Biochemist: The target is a Devosia protein containing a cell wall hydrolase SleB domain, and the sequence may cover just one domain. The binder is a helical minibinder of 65 residues.

Target: MTPDLLAAYVASGYQPTAKRAEVANAERDCLAQAIYHEARGESAAGQLAVANVIVNRARSSKYPSSLCGVIYQGAKNGRYRCQFTFACDGRDDAPGERQAWARSMALAKDVYAEYATGEEIGAVPDNALFYHTTNVRPSWAYTYSRVAEVGSHIFYAPN

Starting binder: MRRRKTRRERRRERLEREISRLMERRYRRFLRRNPGVEDPQEVFFRRIEFEDDKLARKLLELQRA

Folding the sequences together gives this model.
Amino acid sequence: MTPDLLAAYVASGYQPTAKRAEVANAERDCLAQAIYHEARGESAAGQLAVANVIVNRARSSKYPSSLCGVIYQGAKNGRYRCQFTFACDGRDDAPGERQAWARSMALAKDVYAEYATGEEIGAVPDNALFYHTTNVRPSWAYTYSRVAEVGSHIFYAPN
Amino acid sequence: MRRRKTRRERRRERLEREISRLMERRYRRFLRRNPGVEDPQEVFFRRIEFEDDKLARKLLELQRA
Repeated sequence: MTPDLLAAYVASGYQPTAKRAEVANAERDCLAQAIYHEARGESAAGQLAVANVIVNRARSSKYPSSLCGVIYQGAKNGRYRCQFTFACDGRDDAPGERQAWARSMALAKDVYAEYATGEEIGAVPDNALFYHTTNVRPSWAYTYSRVAEVGSHIFYAPN
Repeated sequence: MRRRKTRRERRRERLEREISRLMERRYRRFLRRNPGVEDPQEVFFRRIEFEDDKLARKLLELQRA
């Protein structure tokens, strides 16, 4: 009997565990919710760029070290101080938004795979930590360096 | 002397064969969708846990068997 692909896989050490699967499911759900609420109307490139900022934050020493930690930052320290508004307001999906949710989930799976394996996302620079939509001019924006514009979003890094 | 296999051992072997066949089909699909990837087996293995829910669930089932 020739060695099969399963035997090579087991020898590789990449076999999943129940604990890692639980963490991955939770992290992907958090990421999908953030993409959905922050960027569901954007192109795939715009959604990827927003997800890239979340990953950049999770990799930065300035933020919590998990995607869920970044997305829900502030929720337990101050009820109305969330980095992402949807994290504190408890909104449900609208009926016409199921397709947008499905796209957000699919993108979250792809981004999480890159995040979990240490790969670059590549949509914005690795130091991009902030963004706003092009139709607003927040005062903090001239404090930071503008490093990208993708779809309706402008991205910034600390100086 | 080798002893006879238990029912549990036989069930595990059947599950292993099922997973092996599924993994072969998934790998062939991966190669079609990702031509030119360097070390495609390594990339495929690294990403199963995160990208292939059905295969990941069966691999977890194998751990419990």

Where does it sit?

Structural biologist: Across the target's N-terminal helix, with L5, L6 and Y9, the following loop, with Y14 and P16, and a helical surface from K109 to T117. Charged target residues, including R20, E114 and E119, border the site. All structures and effects here are computed by comparing predicted interfaces, and none is measured.

Biochemist: How does F45->H alter the way the binder recognises the target?

Structural biologist: Predicted recognition worsens sharply. F45, in the binder's second helix, rests against target L5, A8 and Y9, whereas the histidine version finds no reliable placement. A polar ring probably suits this greasy patch poorly.

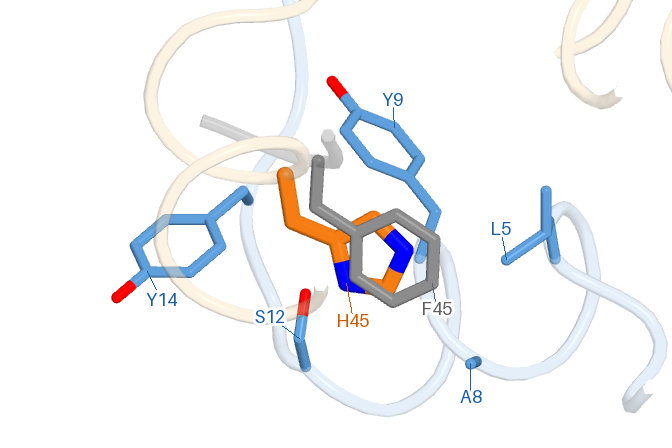
F45->H near target L5, A8, Y9, S12 and Y14, with the old side chain gray, the new one orange and the target's residues blue. In every panel, a dashed line is a polar contact in that particular model; only those that persist from model to model count as bonds in the text.

Biochemist: Does A56->V make the binder stickier?

Structural biologist: Yes, it is predicted to be stickier. In the third helix, alanine only grazes target P16, while valine packs against it, plausibly filling a gap. Binder R47 also gains contact with target A113 and a salt bridge to E119. This becomes the parent sequence, the best so far, which the next candidate builds on.

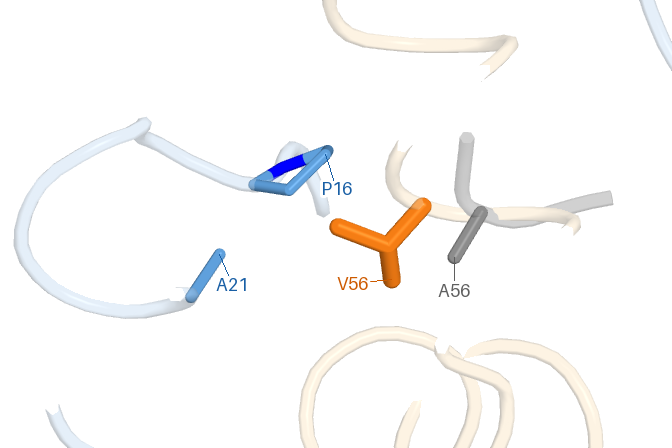
A56->V beside target P16 and A21.

Biochemist: After F45->L/E51->S, does it bind more or less avidly?

Structural biologist: More avidly, the prediction suggests, so both changes stay. Leucine keeps hydrophobic contact with target A8, Y9 and Y14, giving up L5 and S12. Binder E51 lies against target A113, close to the like charge of D110; serine hardly makes contact but may relieve that repulsion. Either change could be responsible.

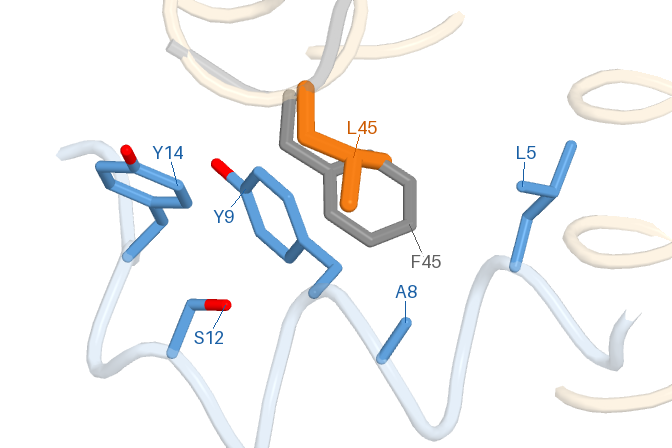
F45->L among target L5, A8, Y9, S12 and Y14.

Biochemist: Describe the binding consequence of R47->Y.

Structural biologist: Decline, predicted to be steep. The second-helix arginine touches target A113 and pairs with E119, but with tyrosine no convincing complex emerges. This acidic edge seems to need the positive charge.

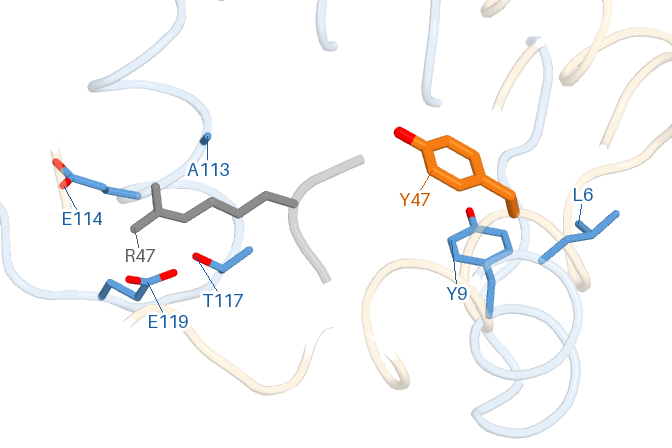
R47->Y laid onto the earlier design's pose, near target A113, E114, T117 and E119.

Biochemist: Is Y27->E neutral as far as binding goes?

Structural biologist: Yes, about neutral in the prediction. Both side chains reach target L5 from the first helix, so the ring appears dispensable. The parent sequence keeps tyrosine.

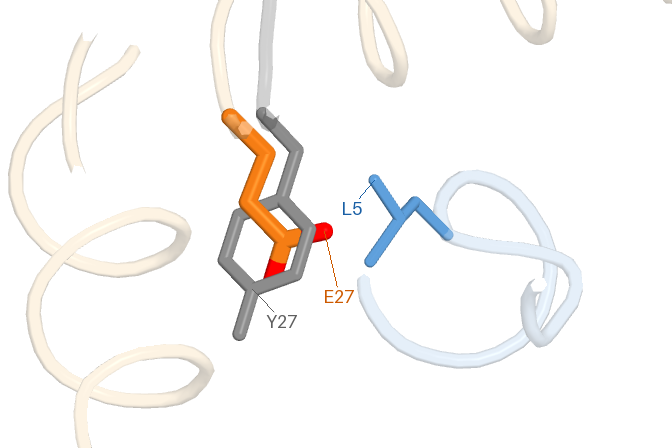
Y27->E next to target L5.

Biochemist: Would ordering S51->Y/Q63->E give me a better binder?

Structural biologist: No, expect a much worse one. Tyrosine presses on target K109 and D110, where serine takes little room. In the third helix, Q63 hydrogen-bonds to the backbone of target P16; glutamate cannot donate that bond and merely brushes Q15. Binder D53 gains a hydrogen bond to target N25, but binder R46 and L59 lose target T117 and P16, respectively. Crowding, the missing donor or both may be at fault.

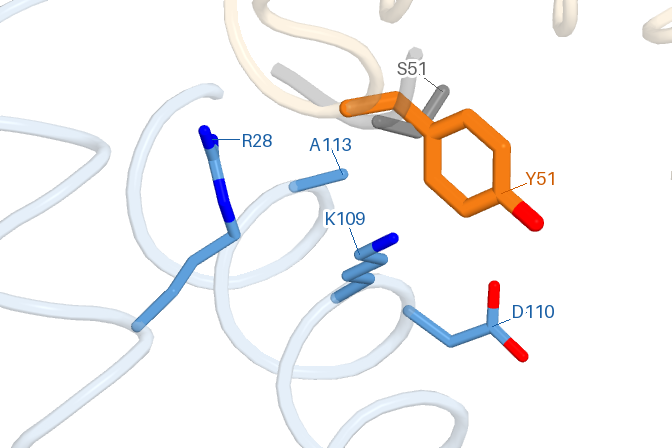
S51->Y near target R28, K109, D110 and A113.

Biochemist: What does S20->F/R46->M do to recognition?

Structural biologist: It worsens greatly in the prediction. Serine, in the first helix, skims target D4 and L6, while phenylalanine lies against T2 and P3. Methionine retains arginine's contacts with target Y14 and T117 but cannot form its salt bridge to E119, and binder L59 leaves target P16. The lost charge is a plausible cause, though the changes aren't separated.

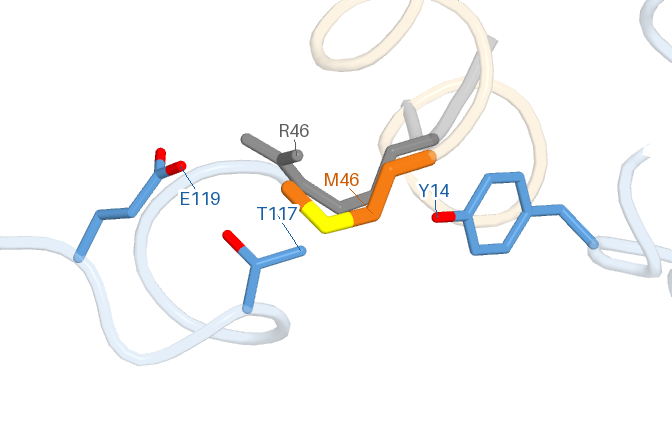
R46->M with target Y14, T117 and E119.

Biochemist: Is V43->I/L60->F any stickier?

Structural biologist: No, it is predicted to be less sticky. Neither residue at binder position 43 touches the target consistently. In the third helix, phenylalanine keeps leucine's contacts with target P16, T17 and A18 and adds A21, so the contacts don't explain the decline.

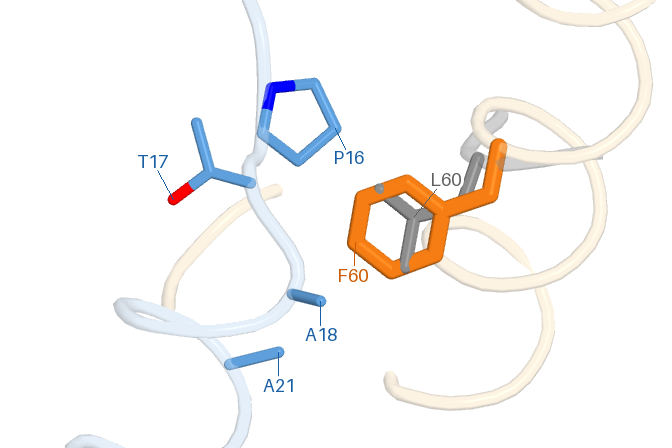
L60->F against target P16, T17, A18 and A21.

Biochemist: Does I48->M/E49->F bind more or less avidly?

Structural biologist: Far less avidly, as modelled. Methionine meets target Y9, as isoleucine does. Glutamate lies against target P16 and forms a salt bridge with R20, whereas phenylalanine abandons both for Y14. Binder E42 loses its hydrogen bond and packing with that tyrosine, and binder L45 loses target Y9. The new ring may displace its second-helix neighbours, although methionine could contribute.

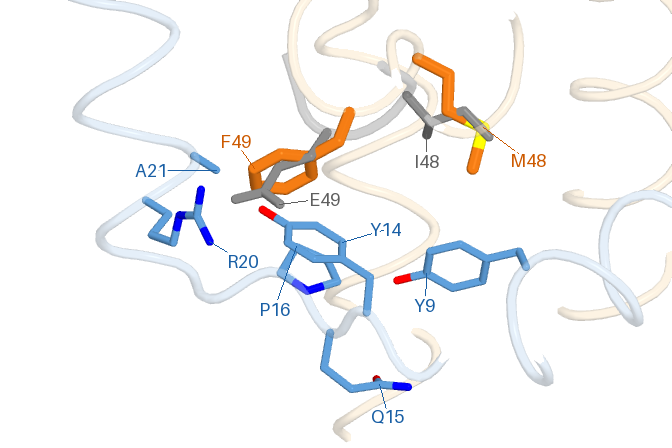
I48->M/E49->F near target Y9, Y14, P16 and R20.

Biochemist: What is your word for the binding effect of F50->Y/D53->P?

Structural biologist: Improvement, by prediction, and both changes enter the parent sequence. Tyrosine preserves phenylalanine's packing on target Y112, A113, A116 and T117, and the backbone hydrogen bond to R28. Proline trades aspartate's salt bridge with target R28 for packing against R28 and K109. It might also steady the start of the third helix, where proline is often comfortable, but neither change can be credited alone.

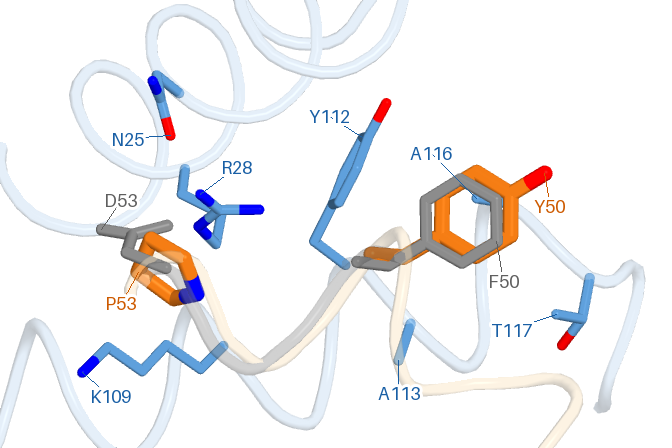
F50->Y/D53->P by target R28, K109, Y112, A113, A116 and T117.

Biochemist: Is M23->Y/E49->L neutral for binding?

Structural biologist: No, it is predicted to be highly detrimental, leaving no dependable binding arrangement. From the first helix, M23 nestles against target L5, L6 and Y9, where a rigid ring may fit badly. Leucine also cannot replace the salt bridge from binder E49 to target R20. Either could matter.

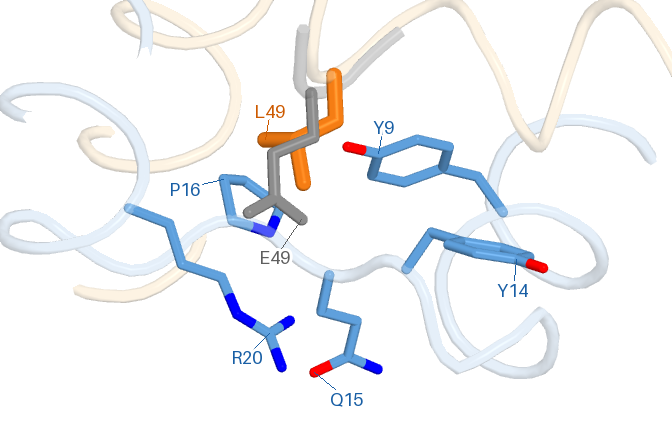
E49->L near target Y9, Y14, P16 and R20.

Biochemist: Would I get a better binder by ordering M23->A?

Structural biologist: No, the expectation is a worse binder. Alanine keeps target L5 but no longer reaches L6 or Y9. This single change suggests that methionine's length helps cover the hydrophobic patch.

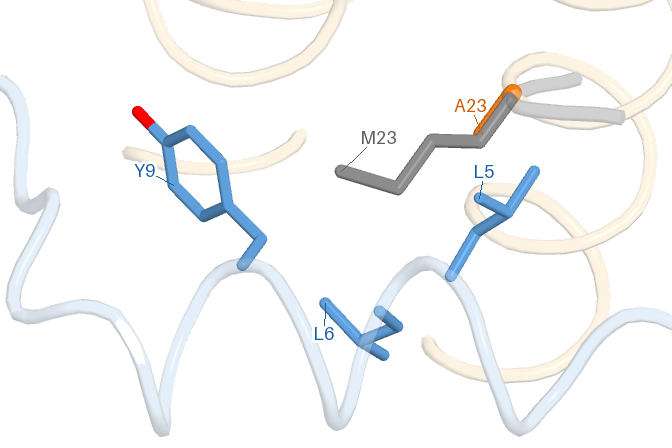
M23->A facing target L5, L6 and Y9.

Biochemist: How does recognition respond to S20->I/M23->D?

Structural biologist: Predicted recognition deteriorates badly, and the binder's placement becomes uncertain. Isoleucine lacks the hydroxyl that, in this parent sequence, bonds to target D4. Aspartate would put a charge against target L5, L6 and Y9, which is probably costly, though its share is unknown.

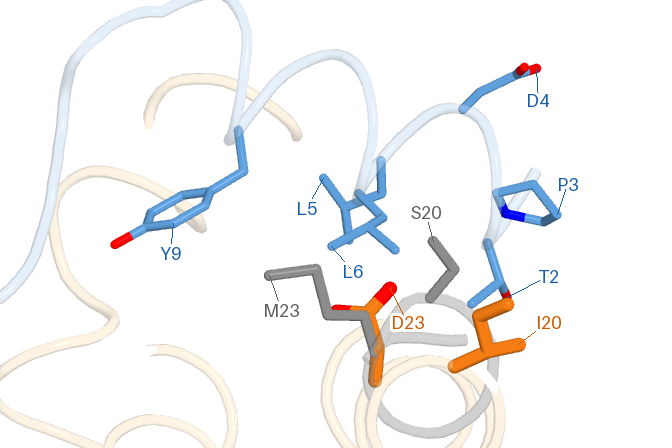
S20->I/M23->D near target D4, L5, L6 and Y9.

Biochemist: Does L45->V/R46->L make it stickier?

Structural biologist: No, much less sticky, according to the prediction. Valine retains target A8 and Y9 but misses Y14. Leucine at 46 keeps none of arginine's contacts with target Y14, T117 or E119. Binder E42 also loses target Y14, and binder R47 its salt bridge to E114. New contacts from binder F44 and Q63 to target L5 and Q15, respectively, apparently cannot compensate for loosening this stretch.

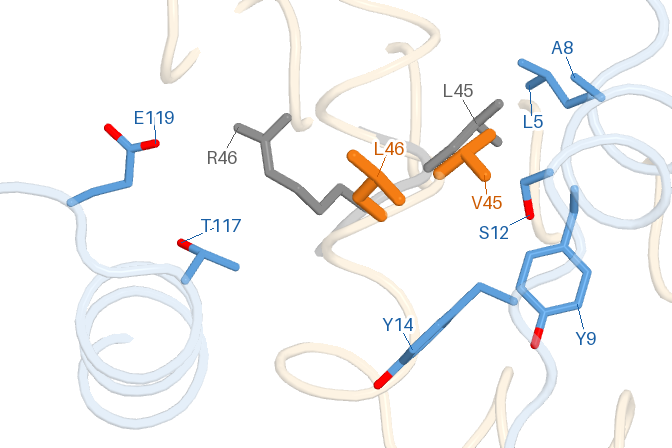
L45->V/R46->L near target A8, Y9, Y14, T117 and E119.

Biochemist: With Y27->N/I48->Y, is binding more or less avid?

Structural biologist: Much less avid, it seems from the prediction. Position 27 still touches target L5 and position 48 still touches target Y9, but binder L59 loses target P16. Since 27 tolerates glutamate, I suspect the bulk at 48, without proof.

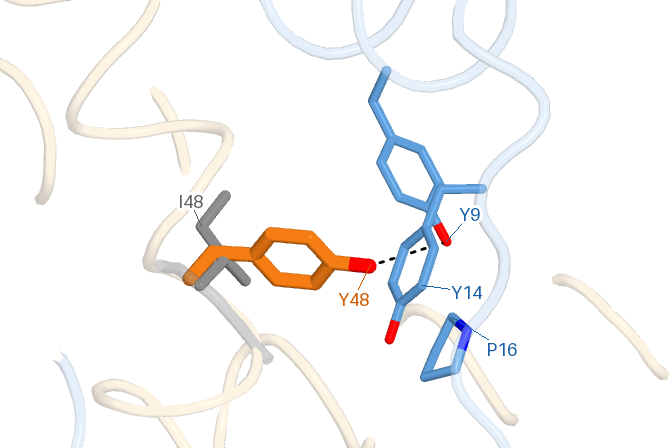
I48->Y near target Y9, Y14 and P16.

Biochemist: Sum up the binding consequence of L59->G.

Structural biologist: Decline, and a large predicted one. Leucine spans target Y9 and P16, while the glycine candidate has no trustworthy docked position. Glycine removes that hydrophobic bridge and may weaken the third helix too.

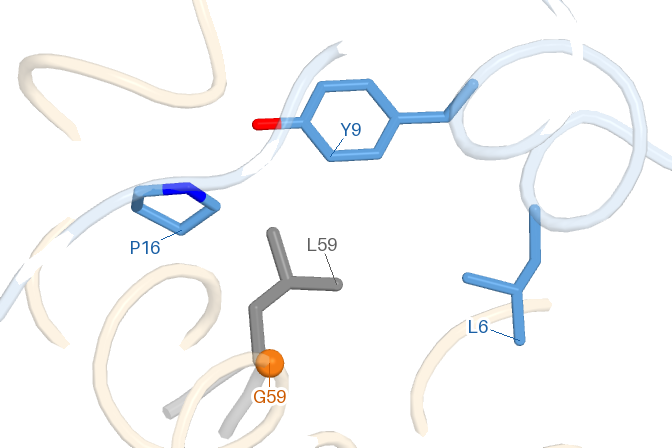
L59->G laid onto the earlier design's pose, near target L6, Y9 and P16.

Biochemist: Which design is best overall?

Structural biologist: The one carrying F45->L/F50->Y/E51->S/D53->P/A56->V. Its modelled interface is confident and far better than the starting binder's.

Final binder: MRRRKTRRERRRERLEREISRLMERRYRRFLRRNPGVEDPQEVFLRRIEYSDPKLVRKLLELQRA

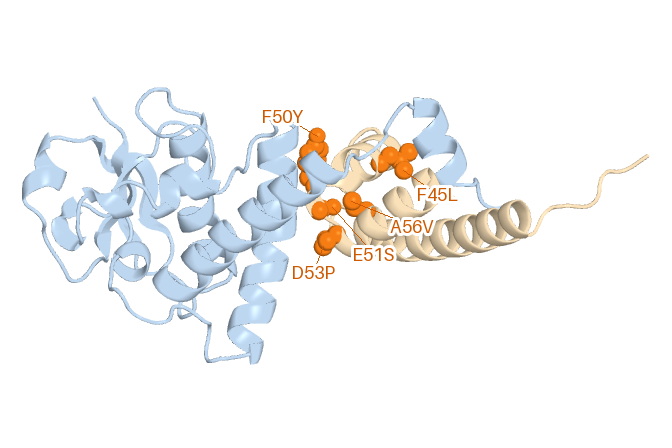
The whole final complex, with the target pale blue, the binder pale orange and side chains that differ from the start as orange spheres.

Biochemist: So what does this target want from a binder?

Structural biologist: The predictions favor hydrophobic side chains of moderate size over target L5, L6, Y9 and P16, supplied by binder M23, L45, I48, L59 and L60. Valine at binder 56 helps on introduction, although its contact with target P16 isn't evident in the final model. An aromatic ring at binder 50 covers the surface around target Y112 and A113, with a small residue at 51 and proline at 53 alongside.

Around that core, they favor matched polar partners: binder R46 and R47 toward target E119 and E114, binder E49 toward target R20, and hydrogen bonds from binder S20, E42 and Q63 to target D4, Y14 and the P16 backbone, respectively. Binder position 27 looks tolerant.

The clearest things to avoid are histidine at binder 45, replacing the charge at 47 with a ring, and stripping the side chains at 23 or 59. Candidates with new aromatic rings at binder 20, 23, 48, 49, 51 or 60 also fare worse, though each carries a second change, so that warning is less certain.